# Editing a nanobody against an Ignicoccus PqqD family protein

The starting design was a 125-residue nanobody directed at a PqqD family protein from Ignicoccus, or possibly one domain of it. Every structure and binding effect described here was computed, and however plausible, none was measured.

Target sequence: MLRAEGEVIRVEGNKALLRKGKRKFEMGLGALLLWEAFKEGATVEEVRAQIIALTGMSRDEAERIVHEFVSIGMKSGLIVAPSP

Starting nanobody: DVQLVESGGGSVQAGGSLRLSCAASGKPLRNLAVGWFRQAPGKEREGVAAGYFRLDITYYADSVKGRFTVSLDNAENTVYLQMNSLKPEDTALYYCAAARDPAAVPDDPEEYDYWGQGTQVTVSS

Structure prediction before any mutation:
Amino acid sequence: MLRAEGEVIRVEGNKALLRKGKRKFEMGLGALLLWEAFKEGATVEEVRAQIIALTGMSRDEAERIVHEFVSIGMKSGLIVAPSP
Amino acid sequence: DVQLVESGGGSVQAGGSLRLSCAASGKPLRNLAVGWFRQAPGKEREGVAAGYFRLDITYYADSVKGRFTVSLDNAENTVYLQMNSLKPEDTALYYCAAARDPAAVPDDPEEYDYWGQGTQVTVSS
Repeated sequence: MLRAEGEVIRVEGNKALLRKGKRKFEMGLGALLLWEAFKEGATVEEVRAQIIALTGMSRDEAERIVHEFVSIGMKSGLIVAPSP
Repeated sequence: DVQLVESGGGSVQAGGSLRLSCAASGKPLRNLAVGWFRQAPGKEREGVAAGYFRLDITYYADSVKGRFTVSLDNAENTVYLQMNSLKPEDTALYYCAAARDPAAVPDDPEEYDYWGQGTQVTVSS
């Protein structure tokens, strides 16, 4: 179970500005939707299934995109693993 | 293997603009974390801007936010740093860098695997 953490400072046009600690991140709306998919807690498998349903991309591409986003997010603190 | 070549440096008066280019061979930059770093004489190398363009995630140092923009031309496999409203304190040797790990900490030069040789930017008052 993974959870999004951090603060959306603003959304302007097709970009969002997020903050976690001292770092600020600018991301497109696709990345923001991935981040928000974890806001209430989700597994990687749940989010991957949502991305496939929404976009029709292959399972392999969805797996790669979600894995890369989670890797970036966990290292930056935007995604956390609160258990145990 | 990845080779990075920067260009576009030069001298400009304060308030001016420059666009730096970083052309890559070997691997698509879209699949790498790409960063711009700078180093002024007597100072440590610092992160300026970075991006992982597959996911459209970018980072900017507070000192350049709003003035600098990083972007990718995927067809030319070239990343750009557009520098506007330049100040004398922006004077430095600018480096393009890339990391195989998309989760590379954007302002940590030790996280980056490939480096260009740098291009000089000089901003006079």

Residues are numbered sequentially along each chain, without an antibody numbering scheme.

The nanobody sat across a strand and neighboring helices of the target. In CDR2, Asp56 and Thr58 made backbone hydrogen bonds to the target's Gly28 and Glu26, while Tyr52, Leu55 and Ile57 covered a helical patch including Glu68, Phe69 and Ile72. From CDR3, Pro102 and Ala103 rested on the target's Ile72, and Asp107 and Glu111 formed salt bridges with its Arg23 and Lys75. Each mutant below was built on the best design so far, and every edit was to the nanobody.

## 1. Thr58→Arg

With Thr58→Arg in CDR2, predicted binding was much stronger. Arginine kept the backbone pairing with the target's Glu26, gave up threonine's extra hydrogen bond to that backbone, and brought a positive charge near Lys15. Those changes hardly explain the gain, though new packing of the nanobody's Tyr59 on the target's Phe25, and of Lys65 on Lys24, may have helped. The edit was carried forward.

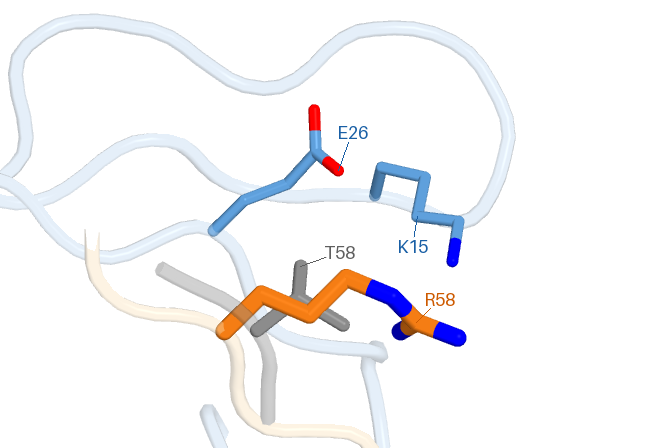
Thr58→Arg beside the target's Lys15 and Glu26, with the old side chain gray, the new one orange and target residues blue. These views use one predicted model apiece and draw its polar contacts as dashes; the discussion ignores those that don't recur across predictions.

## 2. Glu111→Asp

The CDR3 edit Glu111→Asp was disfavored by the calculation. The shorter acid still paired with the target's Lys75, but the nanobody's Asp101 lost its own salt bridge to that lysine, and Ala103 came off Ile72. Glutamate's reach may have suited this cluster better.

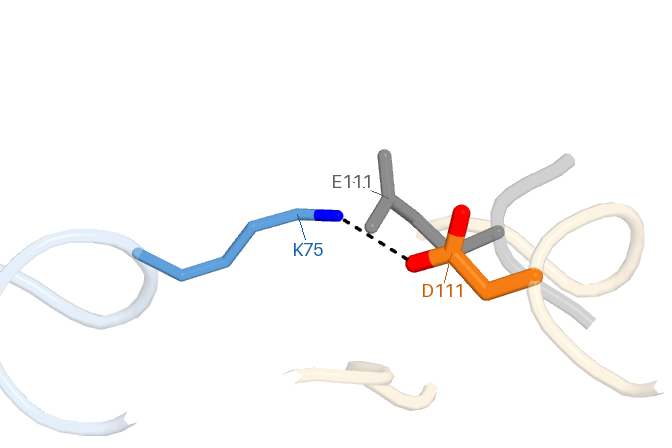
Glu111→Asp with the target's Lys75.

## 3. Leu55→Lys

After Leu55→Lys in CDR2, computed binding went down sharply. Lysine retained leucine's packing on the target's Glu68 and Phe69, adding contact with Ile72 and a hydrogen bond to the Ile65 backbone. The cost of stripping water from its long, positively charged side chain may have outweighed those additions.

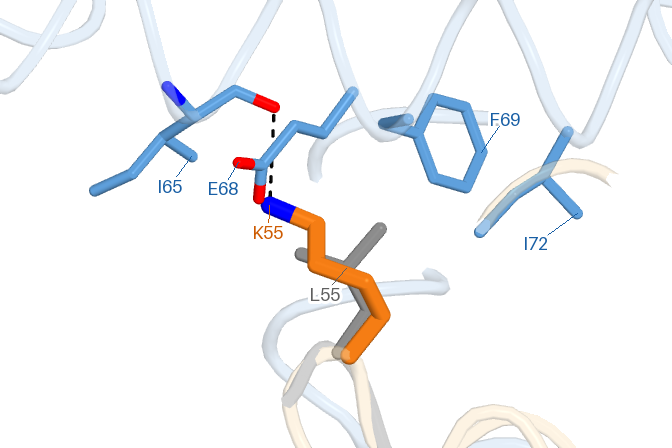
Leu55→Lys among the target's Ile65, Glu68, Phe69 and Ile72.

## 4. Arg54→Trp

Arg54→Trp, also in CDR2, was predicted to be very damaging. In the best design so far, arginine formed a salt bridge with the target's Glu68 despite lying near Arg64. Tryptophan offered Glu68 only a neutral hydrogen bond, apparently a poor substitute.

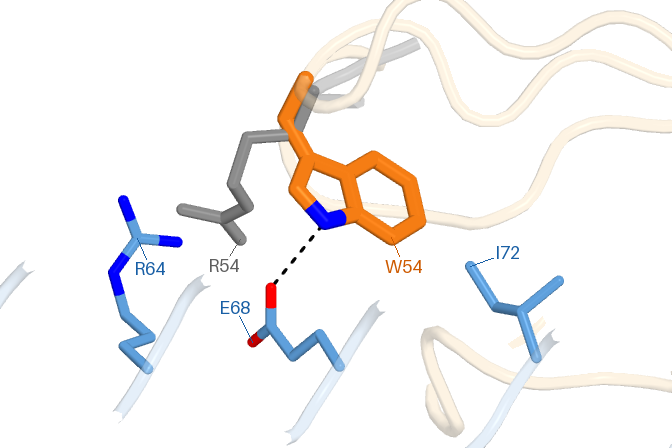
Arg54→Trp near the target's Arg64, Glu68 and Ile72.

## 5. Pro102→Thr

The CDR3 edit Pro102→Thr was predicted to be tolerated, with little change either way. Both residues only grazed the target's Glu68 and Ile72, suggesting that proline's rigid ring was dispensable. With no gain, the edit was not kept.

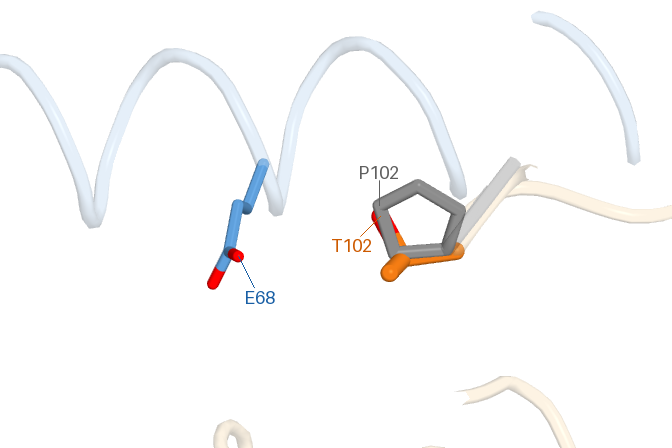
Pro102→Thr beside the target's Glu68.

## 6. Ala104→Tyr

With Ala104→Tyr in CDR3, the modelled interface deteriorated badly. Alanine had just brushed the target's Lys75, and the mutant could not be placed reliably. The loop may not accommodate a large ring here, but there were no dependable contacts to check.

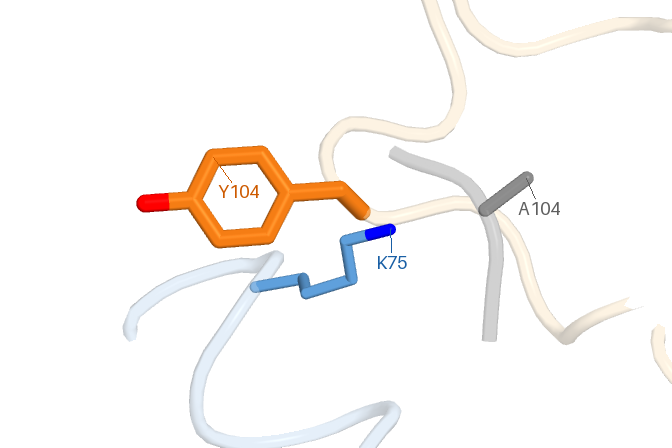
Ala104→Tyr near the target's Lys75, with the mutant laid onto the earlier design's pose.

## 7. Leu55→Val and Ala103→Glu

Combining Leu55→Val in CDR2 with Ala103→Glu in CDR3 made predicted binding much weaker. Valine still lay against the target's Glu68 and Phe69, and glutamate kept alanine's packing on Ser71 and Ile72 while adding hydrogen bonds to His67 and Ser71. The nanobody's Ile57, however, lost touch with the target's Ala31. Either the smaller hydrophobic group or the new charge could have been responsible.

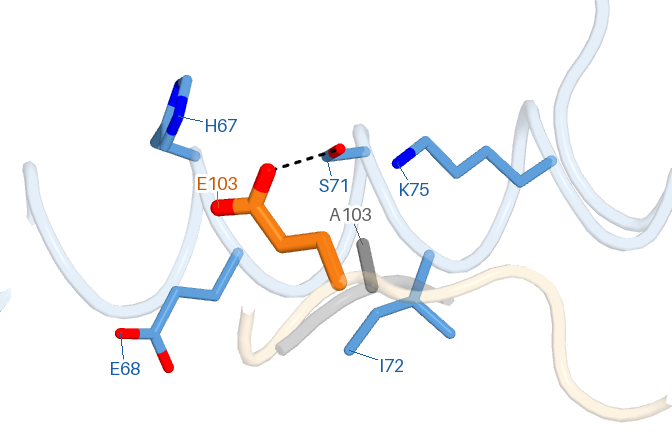
Ala103→Glu with the target's His67, Glu68, Ser71, Ile72 and Lys75.

## 8. Arg54→Lys

The calculation strongly disfavored Arg54→Lys. Lysine preserved the salt bridge with the target's Glu68 and also packed against it, so the contacts did not explain the drop. Charge alone seemed insufficient, and arginine's reach or flat guanidinium group may have mattered.

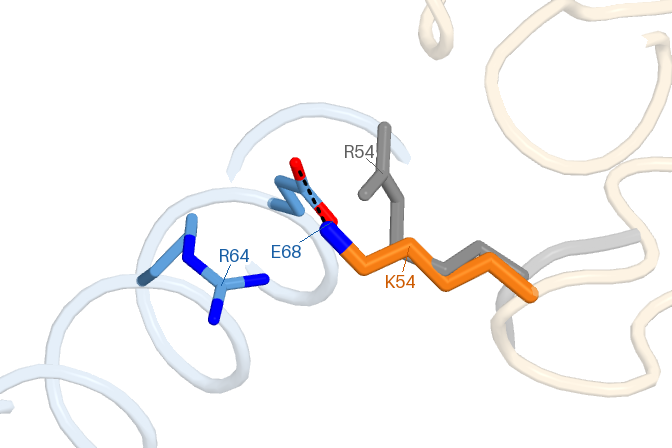
Arg54→Lys near the target's Arg64 and Glu68.

## 9. Tyr52→Trp and Arg54→Tyr

Computed binding fell steeply with the CDR2 pair Tyr52→Trp and Arg54→Tyr. Trp52 sat on the target's Ile72 as tyrosine had. Tyr54 hydrogen-bonded to Arg64 and packed on it and Ile65, but the salt bridge to Glu68 was gone. This fitted the earlier replacements of Arg54, although the tryptophan's share could not be separated.

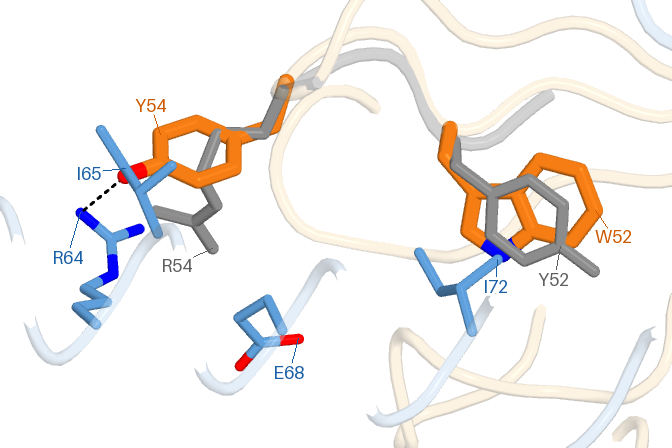
Arg54→Tyr and Tyr52→Trp with the target's Arg64, Ile65, Glu68 and Ile72.

## 10. Ala104→Glu

Ala104→Glu was predicted to be severely damaging. An acid could in principle pair with the target's Lys75, which alanine lightly touched, but no trustworthy binding pose emerged. With both tyrosine and glutamate faring poorly, this position appeared to need a small side chain.

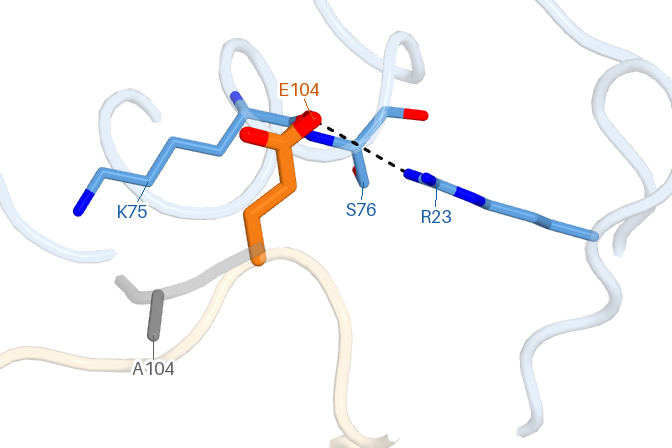
Ala104→Glu near the target's Arg23, Lys75 and Ser76.

## 11. Val105→Ala

The modelled interface improved with Val105→Ala in CDR3. Valine had pressed against the target's Lys75, whereas alanine made only glancing contact. Removing the branched side chain may have relieved crowding around a lysine that also served the loop's acidic residues. This edit joined Arg58 in the best design so far.

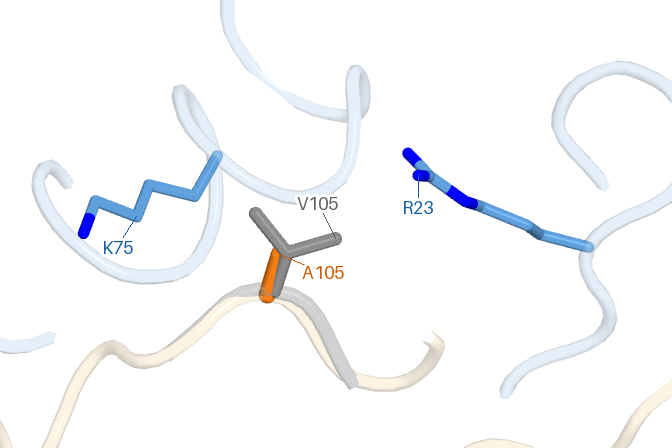
Val105→Ala near the target's Arg23 and Lys75.

## 12. Tyr52→Arg and Leu55→Phe

Predicted binding was far weaker with Tyr52→Arg and Leu55→Phe together. Arg52 stayed on the target's Ile72, and Phe55 extended leucine's footprint to Leu34, Ile65 and Ile72. Meanwhile, the nanobody's Asp101 lost its salt bridge with the target's Lys75. Broader packing was evidently not enough, and neither edit could be singled out as the cause.

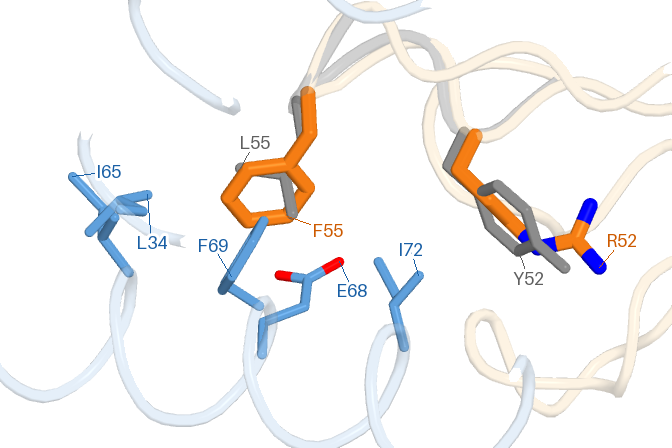
Leu55→Phe and Tyr52→Arg with the target's Leu34, Ile65, Glu68, Phe69 and Ile72.

## 13. Ile57→His

Ile57→His in CDR2 was heavily disfavored by the calculation. Isoleucine had nestled against the target's Ala31 and Phe69, while the histidine mutant's placement was too uncertain to interpret. A flat, polar ring was probably a poor match for that nonpolar surface.

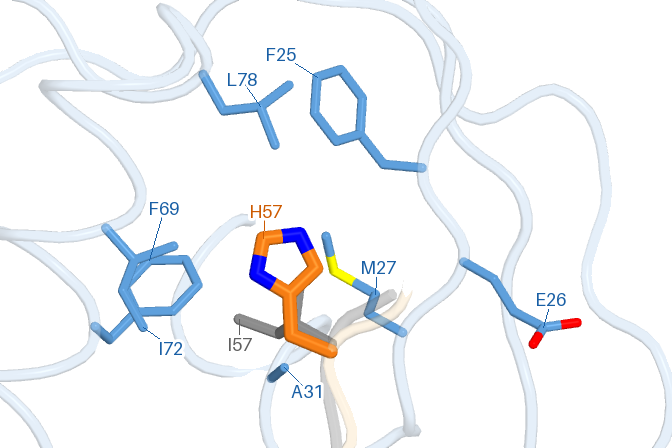
Ile57→His among the target's Phe25, Glu26, Met27, Ala31, Phe69, Ile72 and Leu78.

## 14. Asp56→Tyr and Arg58→Ser

With Asp56→Tyr and Arg58→Ser in CDR2, the modelled interface deteriorated greatly. Backbone pairing with the target's Gly28 and Glu26 survived, as it does not rely on side chains. However, Tyr56 lost aspartate's salt bridge to Lys15 and its packing on Gly28, and serine displaced the previously advantageous arginine. Both changes may have contributed.

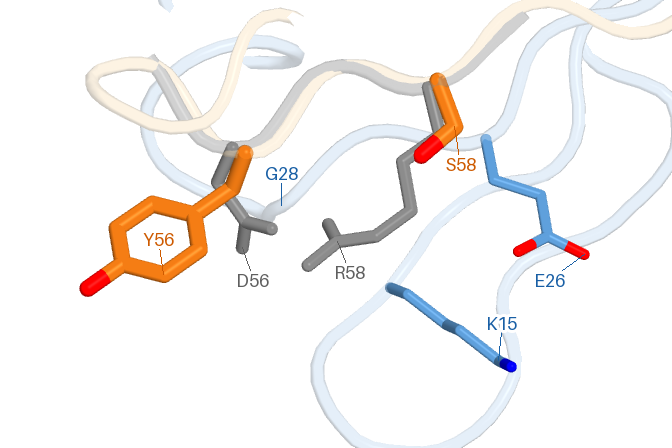
Asp56→Tyr and Arg58→Ser with the target's Lys15, Glu26 and Gly28.

## 15. Leu55→Tyr and Asp56→Phe

Computed binding went down for Leu55→Tyr with Asp56→Phe. Tyr55 traded packing on the target's Phe69 for Ile65 and Ile72 and hydrogen-bonded to Glu68, which lost its salt bridge with the nanobody's Arg54. Phe56 kept the backbone bond to Gly28 but could not pair with Lys15. The missing charge pairs offered a likely explanation.

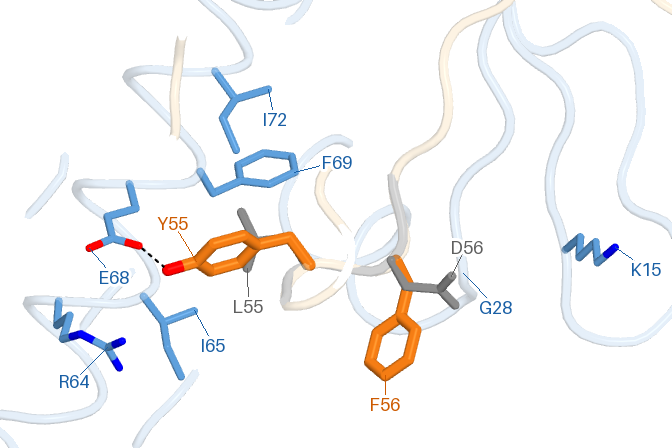
Leu55→Tyr and Asp56→Phe with the target's Lys15, Gly28, Arg64, Ile65, Glu68, Phe69 and Ile72.

## 16. Ile57→Val

Ile57→Val made predicted binding much weaker. One carbon shorter than isoleucine, valine merely skimmed the target's Ala31 and Phe69, along with strand residues Phe25, Glu26 and Met27. Together with the histidine result, this suggested that the site needed both nonpolar character and the right shape to fill it.

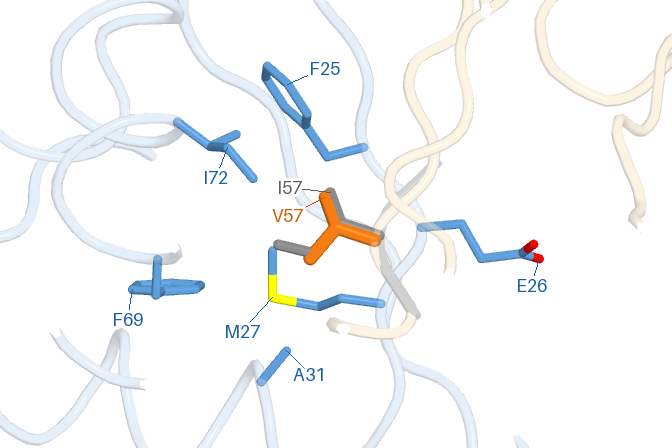
Ile57→Val among the target's Phe25, Glu26, Met27, Ala31, Phe69 and Ile72.

## 17. Leu55→Asp and Pro102→Ser

Leu55→Asp with Pro102→Ser was predicted to be advantageous. Asp55 shifted from the target's Phe69 to Ile72 and stayed against Glu68 despite their matching charges. Ser102 packed on Glu68 and hydrogen-bonded to it, where proline had scarcely reached. Elsewhere, the nanobody's Pro106 gained contact with the target's Ser76, while the Ile57–Ala31 and Asp101–Lys75 contacts disappeared. The new hydrogen bond may have helped, but neither edit was tested alone. Both were kept.

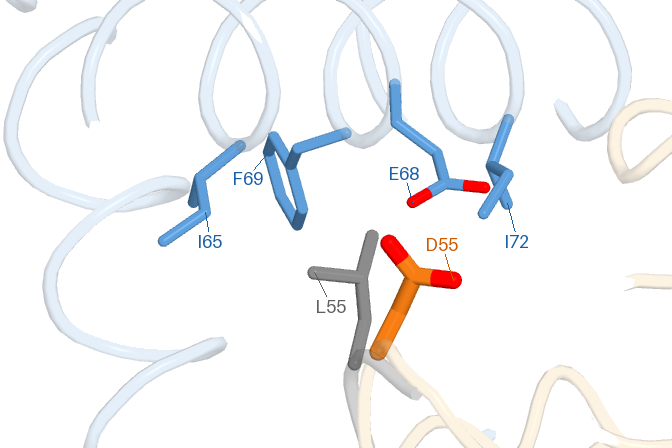
Leu55→Asp among the target's Ile65, Glu68, Phe69 and Ile72.

## What this target wants from a binder

The best design overall carried Leu55→Asp, Thr58→Arg, Pro102→Ser and Val105→Ala. Its interface was modelled with confidence, and its predicted binding was much stronger than the starting design's.

Final nanobody: DVQLVESGGGSVQAGGSLRLSCAASGKPLRNLAVGWFRQAPGKEREGVAAGYFRDDIRYYADSVKGRFTVSLDNAENTVYLQMNSLKPEDTALYYCAAARDSAAAPDDPEEYDYWGQGTQVTVSS

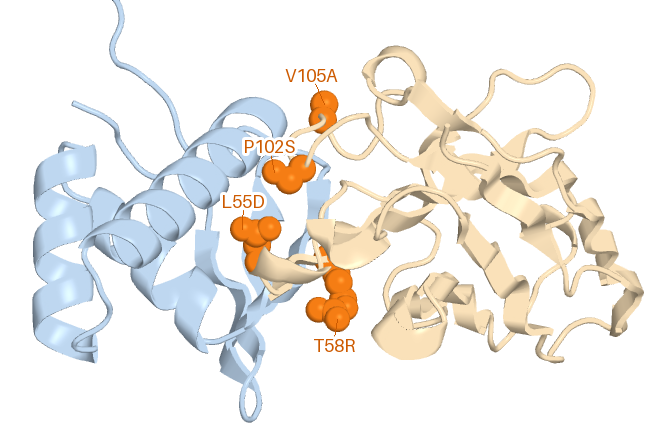
The whole final complex, with the target pale blue, the nanobody pale orange and the side chains that differ from the start as orange spheres.

The predictions favored a binder that pairs its backbone with the target's strand, through positions 56, 58 and 60 to Gly28, Glu26 and Lys24. Along that stretch, they preferred arginine at 58 and a full-length isoleucine at 57 against the target's Phe69. Aspartate at 56, facing Lys15, and tyrosine at 52, on Ile72, also looked worth keeping, though both were replaced only in double mutants.

At the target's Glu68, the calculations favored arginine at binder position 54, where even lysine fell short. They also favored the short, polar pair of Asp55 and Ser102, supported only as a combination. In the rest of CDR3, they preferred alanine at 104 and 105 and glutamate at 111 for the target's Lys75, while Asp107 paired with Arg23 in both the starting and final designs.

The changes to avoid, by these predictions, were lysine at 55, histidine or valine at 57, and larger side chains at 104. Every mutant that introduced a new aromatic ring at positions 52 to 57 was also disfavored, even when it touched more of the target.